# Shaping a minibinder against a glutaredoxin domain

A proline, set just after the first cysteine of the classic glutaredoxin active-site motif, is the landmark of this binding site. The target is a glutaredoxin domain-containing protein from the leotiomyceta fungi, and the binder is a three-helix design of 76 residues. Every structure and binding effect here is computed rather than measured.

Target sequence: MGSSLSTPKNDPQVEAHIQRLVAENPVIAFTKVTCPYCASTKLILKQKRVQHVCIDVDITSGGSALHHTLKQMTGQRTVPCIFINGQRIGGNSELRALKKSGELDKMLESVPRTADHVG

Starting binder: DEEDEEEEVRELLKIIIRLLAKADDEDDELERLLMDDYEEAFRMARRRMGEEAAARIIKKLFEEALDEVLEEEEED

Computed backbone of the complex, before any changes:
């Protein structure tokens, strides 16, 4: 009987799930298919050829609860919400700025690359 | 007709991706215009099907277009 928990502000099971996703994935973005700036983020990450995960919260089972909890944890209400090496960098504008400055490549140096040609 | 519409959406997404890939990172006006085109691609799909089905097809087509465009940019 756990009915005494505050239900809307912070679901500890969803929060723990998000923390595991961020810890287990050096590059992860929480996105929506319906969000055009998320499409730009997906392109940038694909171009860098690093292993990464994008969670489309608008079509993923449990995605509404996940996005609600993510907003409470981070204070960021918008998608994309991007994490690199466990650190939230923000959204698409911040990712583009890091790419332009060269800092994105530095942050990604430790991230495994996608499988491609070996040779 | 429906196959033609899917191909039209796919081609629009490929155009958007090619232009984003080549855009200056500080060209916010071009990015904004391409975001409008992305919303149009979604509206085209939604006219024929429900919102969830449209999102799933747009995800599929976008991922296929992304792979295709980036593969075209690589030379063996």
């Amino acid at each position: 009987m756990g009915s005494s928990l505050s239900t809307p502000k912070n679901d500890p099971q969803v929060e723990a799930h998000i923390q595991r996703l961020v810890a287990e994935n050096p590059v992860i973005a929480f996105t929506k298919v319906t969000c055009p700036y998320c499409a730009s983020t997906k392109l940038i990450l694909k171009q860098k050829r690093v292993q990464h995960v994008c969670i489309d919260v608008d079509i993923t089972s449990g995605g509404s609860a996940l996005h609600h909890t993510l907003k409470q944890m981070t204070g960021q209400r918008t998608v994309p919400c991007i994490f690199i090496n466990g650190q939230r960098i923000g959204g698409n504008s911040e990712l583009r700025a890091l790419k332009k400055s060269g800092e994105l490549d530095k942050m990604l140096e430790s991230v495994p690359r996608t499988a491609d040609h070996v040779g | 007709d429906e196959e033609d519409e899917e191909e039209e959406v796919r081609e629009l997404l490929k155009i958007i991706i090619r232009l984003l890939a080549k855009a200056d990172d500080e060209d916010d006006e071009l990015e904004r215009l391409l975001m409008d085109d992305y919303e149009e691609a979604f509206r085209m799909a939604r006219r024929r099907m429900g919102e969830e089905a449209a999102a799933r097809i747009i995800k599929k087509l976008f991922e296929e277009a992304l792979d295709e465009v980036l593969e075209e940019e690589e030379e063996d």

Initially, binder helix 2 covers target Pro36 and its neighbours, while helix 3 runs from target Val33 past Leu43 to Arg49. The binder loop after helix 1 faces a basic patch of target Arg96, Lys99 and Lys100. Each candidate carries substitutions in the binder and is compared with the baseline, the best design so far.

## Around target Leu43 and the basic patch

Does Ala21Gln/Glu31Ala/Met35Ile confer improved recognition of the target?

Prediction: No, recognition worsens greatly. Binder Glu31 forms a salt bridge with target Arg96, hydrogen-bonds to Ser40 and Asn92, and rests on Tyr37; alanine merely grazes Arg96. Binder Gln21 reaches target Leu43, and binder Ile35 keeps methionine's partners. The lost polar network may matter, but no substitution is isolated here.

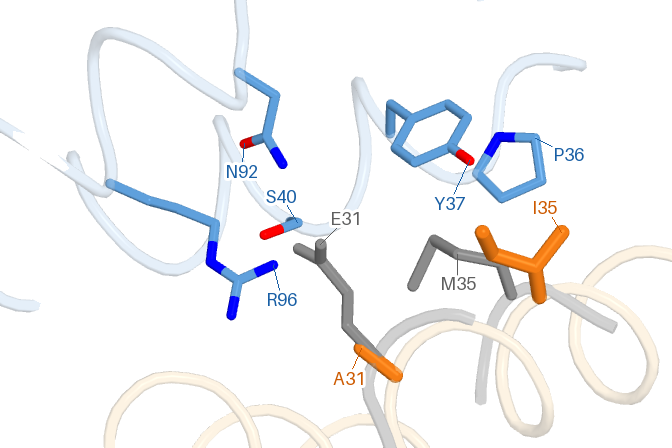
Glu31Ala and Met35Ile near target Pro36, Tyr37, Ser40 and Arg96, with old side chains gray, new ones orange and target residues blue. The close-ups each come from a single predicted structure, whose polar contacts are dashed; the text goes by what most predictions agree on, which may be fewer bonds.

Does the Ala21Ile variant gain or lose affinity for the target?

Prediction: Neither; modelled affinity is about the same. Isoleucine settles against target Leu43, which alanine only brushes. Elsewhere, binder Asp24 gains a salt bridge to target Lys99 while other contacts lapse, so gains and losses may cancel.

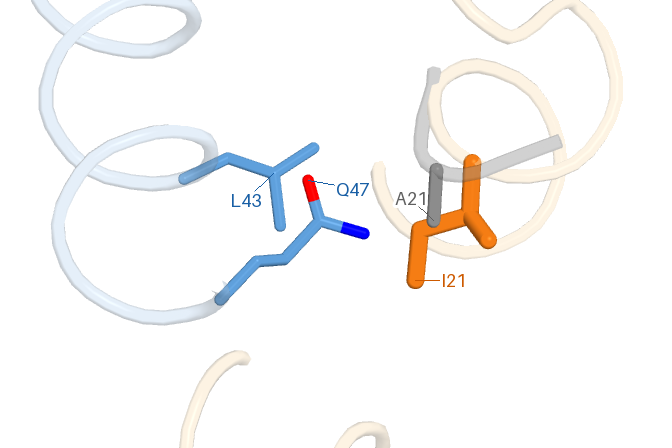
Ala21Ile beside target Leu43 and Gln47.

Does Glu5Val/Leu20Met/Asp24Met enhance binding to the target?

Prediction: Yes, it enhances binding and becomes the baseline. Binder Asp24 hardly reaches target Arg96, whereas its replacement lies against target Leu43 and Ile44. Binder Met20 retains leucine's contact with target Leu43 and adds Ser40. Binder position 5 has no stable partner either way. Covering the hydrophobic patch plausibly explains the gain, although the three substitutions are not separated.

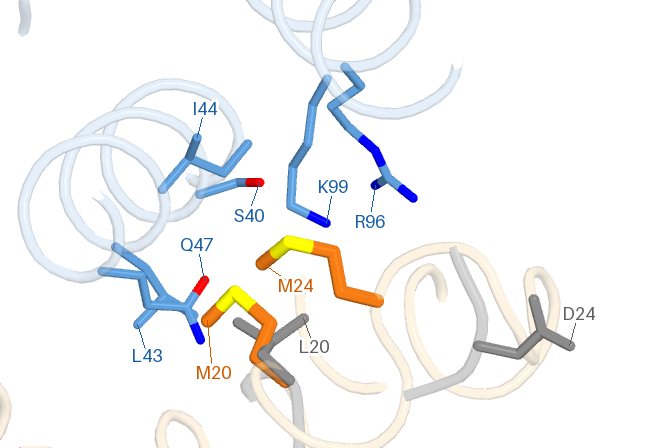
Asp24Met and Leu20Met near target Ser40, Leu43, Ile44 and Arg96, with the old binder overlaid on the new pose.

## The flanks of the site and the central proline

Suppose someone swaps in Ala55Lys/Ile58Lys/Glu74Asn. Is that an upgrade for binding?

Prediction: No, a large downgrade. Binder position 58 moves from target Val33 to Thr34, binder Lys55 makes only glancing contact, and binder Asn74 replaces a salt bridge to target Arg49 with a hydrogen bond. Placing charged lysines near the nonpolar target Val33 is one likely cost.

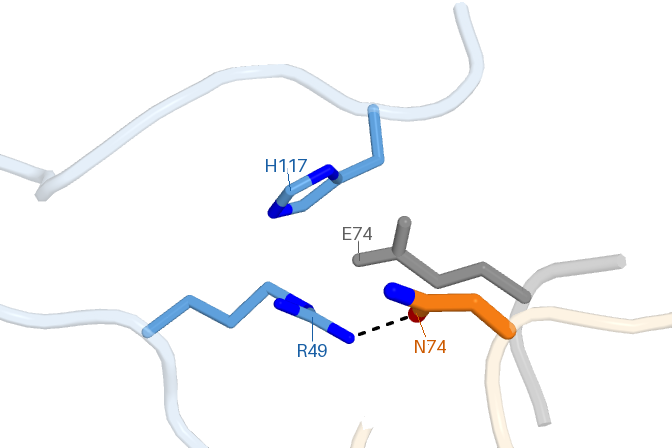
Glu74Asn with target Arg49 and His117.

Is binding enhanced by Ile16Val?

Prediction: No, it is essentially unaltered. Neither side chain at this helix 1 position has a lasting target contact, so trimming a carbon leaves the interface alone.

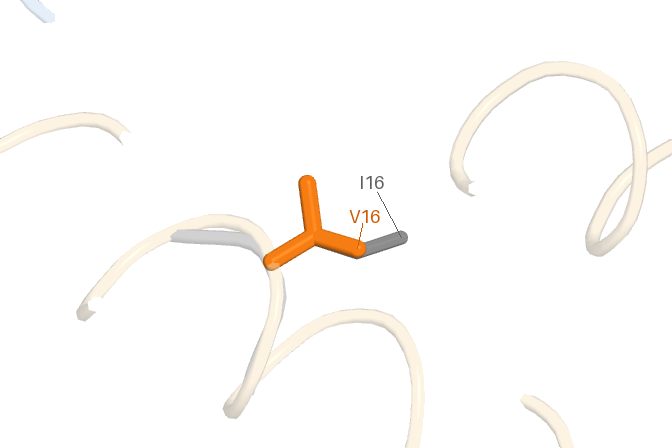
Ile16Val, with no target residue near enough to draw.

Does Met35Val damage the interface?

Prediction: Yes, binding likely suffers. Methionine on helix 2 rests on target Pro36, and valine touches both Pro36 and Tyr37. Binder Tyr38 loses contact with target Cys35, while polar contacts are both gained and lost elsewhere. The contacts give no clear cause, though a short, branched side chain may fit this helix less well in this baseline.

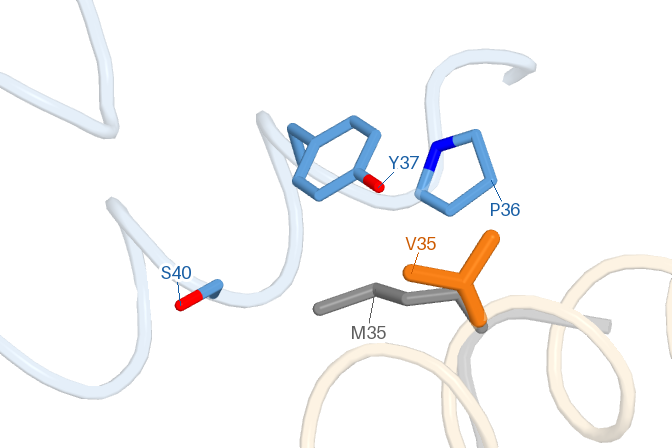
Met35Val beside target Pro36, Tyr37 and Ser40.

## Salt bridges and their neighbours

Does Glu74Ala improve recognition of the target?

Prediction: No; recognition is largely unaffected. The salt bridge from the end of helix 3 to target Arg49 disappears, while binder Leu70 gains contact with target Leu43. Ion pairs at an interface's edge compete with water, which may make this one dispensable.

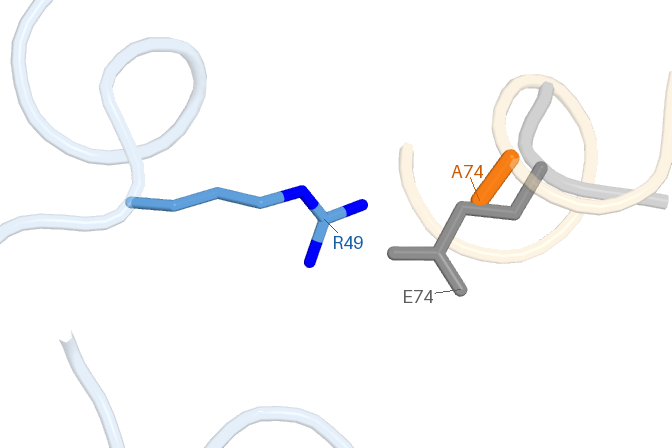
Glu74Ala opposite target Arg49.

Is affinity gained or lost with Lys59Ile?

Prediction: The variant loses computed affinity. Isoleucine on helix 3 preserves lysine's packing against target Val33 and Ile59, but cannot form its salt bridge with target Asp56. That pairing seems to outweigh any repulsion from nearby target Lys42. Binder Met20 also loses its contacts with target Ser40 and Leu43, which may add to the cost.

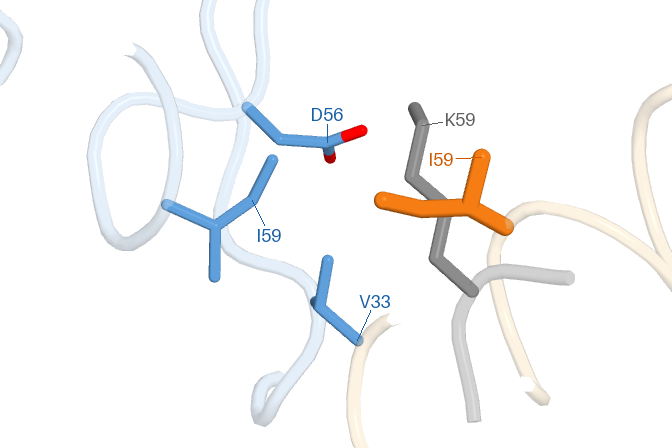
Binder Lys59Ile among target Val33, Asp56 and Ile59.

Does Asp25Gln enhance binding?

Prediction: No, it reduces binding. The binder's loop aspartate forms salt bridges with target Arg96 and Lys99, whereas neutral glutamine only skims Arg96 and Lys100. The basic patch appears to reward a negative charge here.

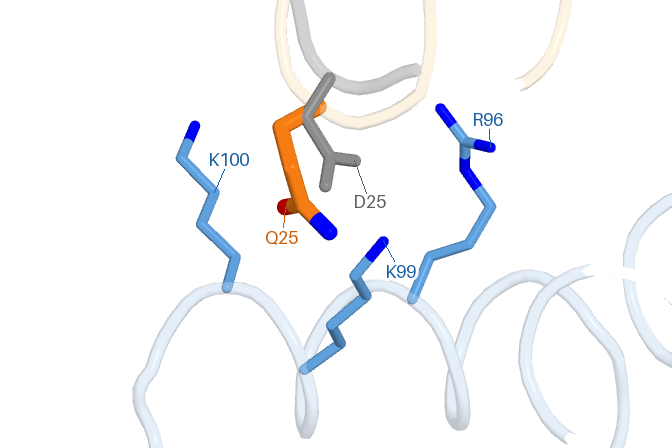
Asp25Gln facing target Arg96, Lys99 and Lys100.

Would swapping in Glu31Trp/Met35Trp/Leu66Asp be an upgrade?

Prediction: No, a severe downgrade. The binder shifts on the target. Its Trp31 trades the salt bridge to target Arg96 for packing against Ala39, Ser40 and Leu43, and its Trp35 spreads around target Pro36. Binder position 66 leaves target Lys42 and Leu43 for Lys46. Added bulk and the lost leucine may both contribute; new contacts do not guarantee a better fit.

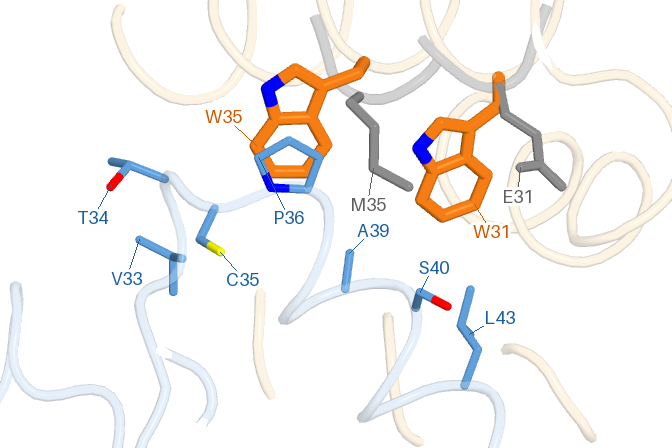
Met35Trp and Glu31Trp near target Cys35, Pro36, Ala39 and Leu43, with the old binder overlaid on the new pose.

Is binding enhanced by Glu31Arg?

Prediction: No, it is essentially unaltered. Arginine on helix 2 lies against target Arg96, replacing a salt bridge with neighbouring positive charges, and binder Met24 slips off target Leu43 and Ile44. These changes do not explain the tolerance, but the result suggests that the charge of binder Glu31 is not essential.

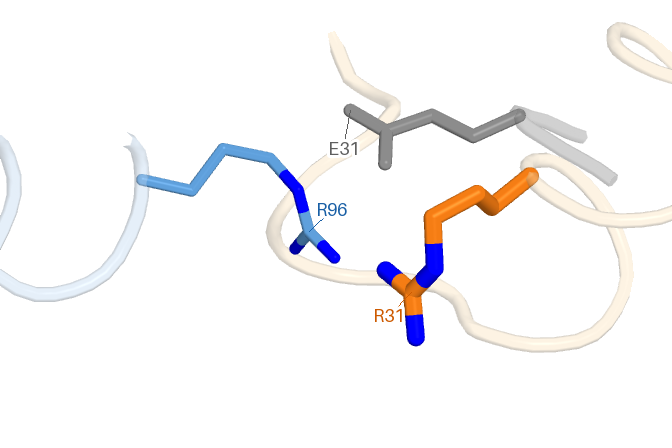
Glu31Arg next to target Arg96.

## Target Ala39 and the adjoining loop

Does Ile17Tyr harm the interface?

Prediction: Yes, binding likely suffers badly. Isoleucine on helix 1 just grazes target Leu43; tyrosine presses against it and hydrogen-bonds to the backbone of target Ala39. These apparent gains cannot account for the loss. Perhaps the large ring crowds the binder's helices or the interface.

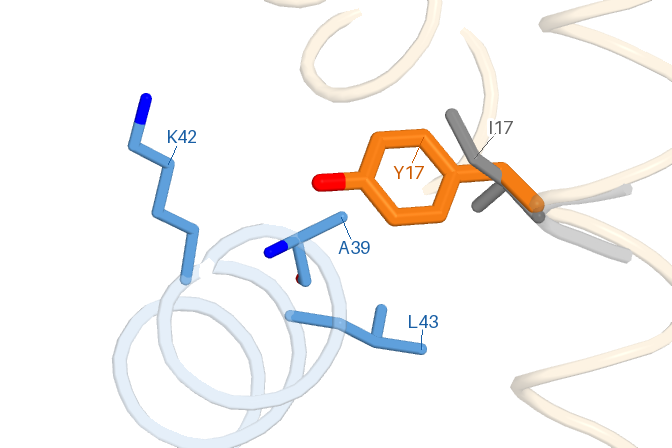
Ile17Tyr with target Ala39, Lys42 and Leu43.

Does Phe62Leu confer improved recognition?

Prediction: Yes, recognition improves, and this candidate becomes the baseline. Leucine keeps phenylalanine's contact with target Ala39 but releases Lys42. Binder Glu63 now forms a salt bridge with target Lys46, binder Leu70 meets target Arg49, and binder Glu73 hydrogen-bonds to target Gln47. The smaller side chain may let helix 3 seat more snugly.

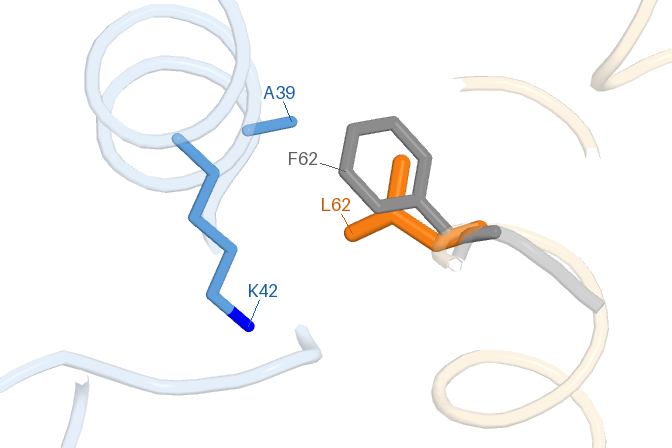
Phe62Leu beside target Ala39 and Lys42.

Does Met35Val/Glu39His/Ile58Leu gain or lose affinity?

Prediction: Neither; expected affinity hardly moves. Binder Val35 still meets target Pro36 and Tyr37, binder His39 stays on target Pro36, and binder Leu58 stays on target Val33. Met35Val alone is unfavorable in the earlier baseline, so its companions or the new background may offset it.

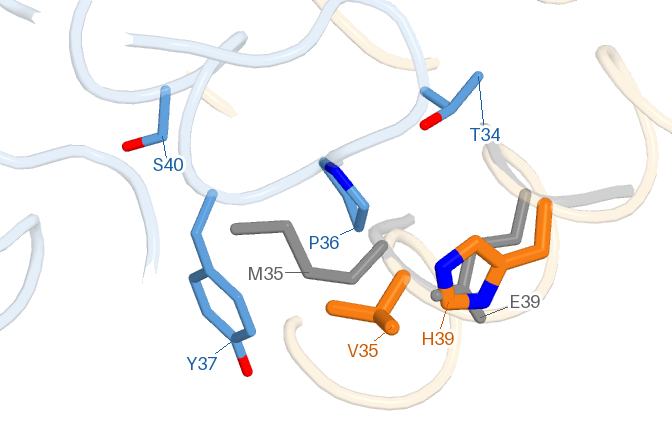
Met35Val and Glu39His near target Thr34, Pro36, Tyr37 and Ser40.

Does Leu30Ala enhance binding?

Prediction: No, binding is about the same. This helix 2 position makes no persistent target contact with either side chain, which probably explains the indifference.

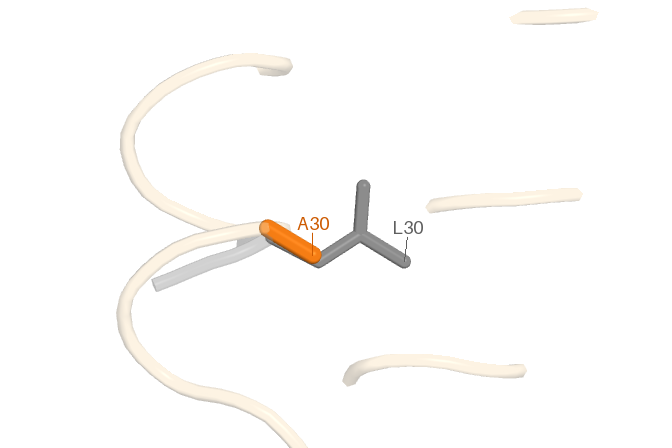
Leu30Ala, with no target residue within drawing distance.

Suppose Phe42Gln is swapped in. Is that an upgrade?

Prediction: No, a downgrade. Both side chains reach from helix 2 to target Thr34, and glutamine adds a hydrogen bond to its backbone. That bond apparently fails to repay the loss of a broad nonpolar ring, perhaps because the amide must shed water to form it.

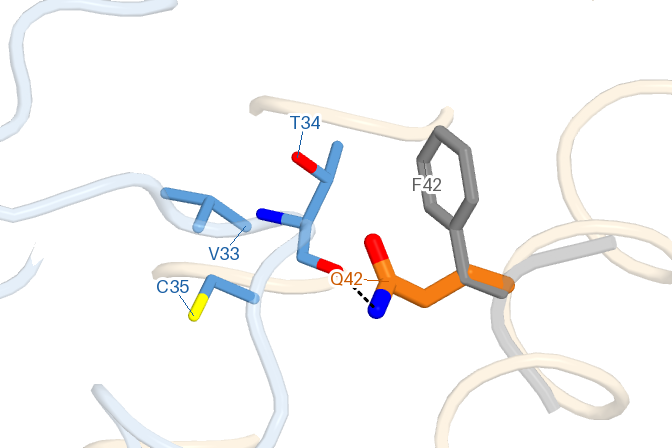
Phe42Gln against target Val33, Thr34 and Cys35.

## Along the target from Leu43 to Arg49

Is binding enhanced by Ile17Val?

Prediction: No, it is essentially unaltered. Valine, like isoleucine, only brushes target Leu43. Taken with Ile17Tyr, this suggests that the position tolerates a small trim much better than a large ring.

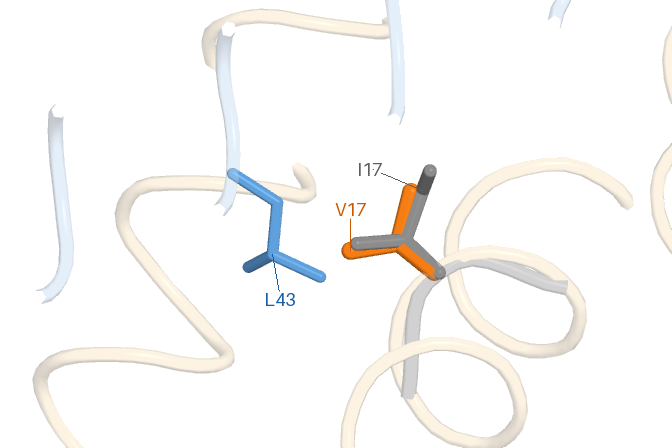
Ile17Val near target Leu43.

Does Ile58Leu/Leu62Phe/Leu66Glu damage the interface?

Prediction: Yes, binding likely suffers. Binder Leu58 stays on target Val33, and the restored phenylalanine regains target Lys42. Binder Glu66 loses target Lys42, keeps Leu43 and Lys46, and hydrogen-bonds to the Leu43 backbone. The salt bridge from binder Glu63 to target Lys46 breaks. Reversing Phe62Leu probably contributes, and a charge beside target Leu43 may too.

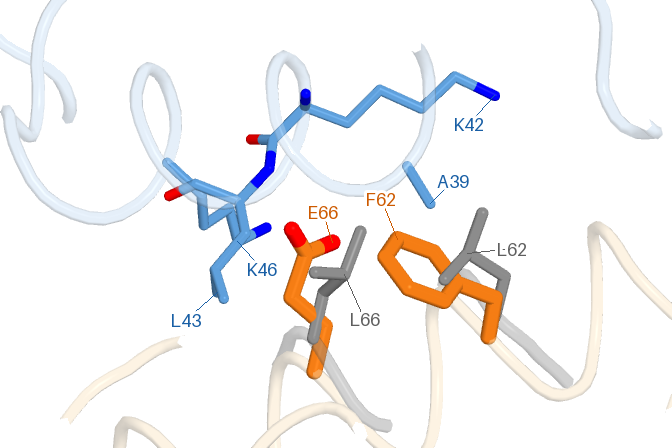
Leu66Glu and Leu62Phe with target Ala39, Lys42, Leu43 and Lys46.

Does Glu39His/Leu66Glu/Leu70Met improve recognition?

Prediction: No, recognition worsens sharply. Binder Leu66 spans target Lys42, Leu43 and Lys46, but glutamate retains only Lys46. Binder His39 leaves target Pro36, while binder Met70 keeps leucine's contacts. Binder Asp25 also loses its salt bridge to target Arg96. Leu66Glu is the leading suspect, since every candidate with an acid there fares worse, though none tests it alone.

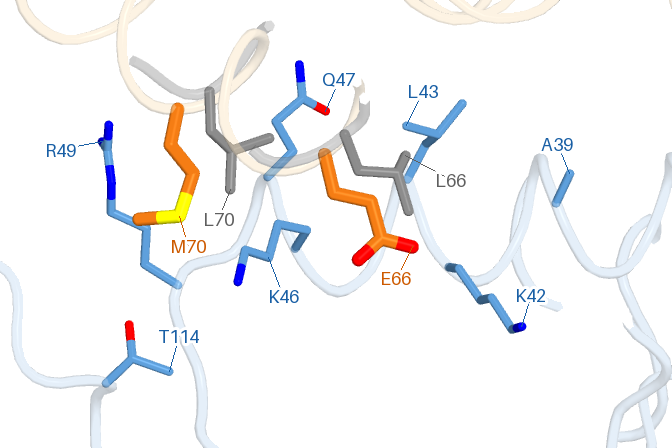
Leu70Met and Leu66Glu along target Lys42, Leu43, Lys46 and Arg49.

## The whole interface

The best design carries Glu5Val/Leu20Met/Asp24Met/Phe62Leu and is predicted to bind far better than the starting binder.

Final binder: DEEDVEEEVRELLKIIIRLMAKAMDEDDELERLLMDDYEEAFRMARRRMGEEAAARIIKKLLEEALDEVLEEEEED

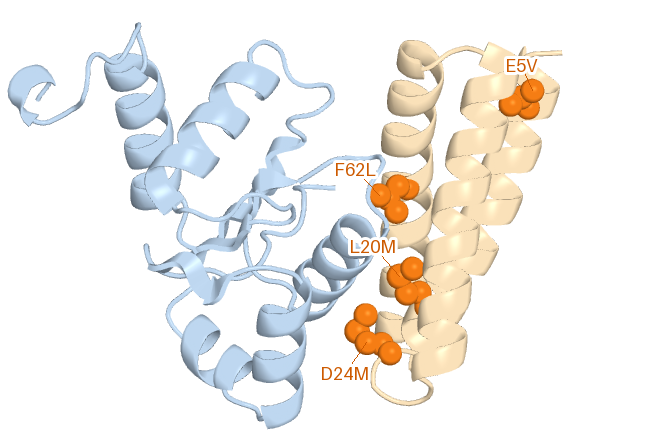
The final complex, with the target pale blue, the binder pale orange and side chains that differ from the start as orange spheres.

The predictions favor nonpolar cover for target Ala39, Leu43 and Ile44: methionines at binder positions 20 and 24, introduced together, leucine rather than phenylalanine at 62, and probably leucine at 66. Along target Val33 to Pro36, they favor binder Phe42 over glutamine, methionine as the safer choice at binder position 35, and probably an aliphatic side chain at 58. Binder Tyr38 lies across this stretch but is never varied.

The charges that appear to matter are binder Asp25, facing target Arg96 and Lys99, and binder Lys59, paired with target Asp56. Binder Glu31 and Glu74 can each give up a salt bridge with little predicted effect. The predictions argue against neutralizing binder position 25 or 59 and against tyrosine at 17. Less certainly, because they are seen only in combinations, they also disfavor acids at 66, lysines at 55 and 58, and paired tryptophans at 31 and 35.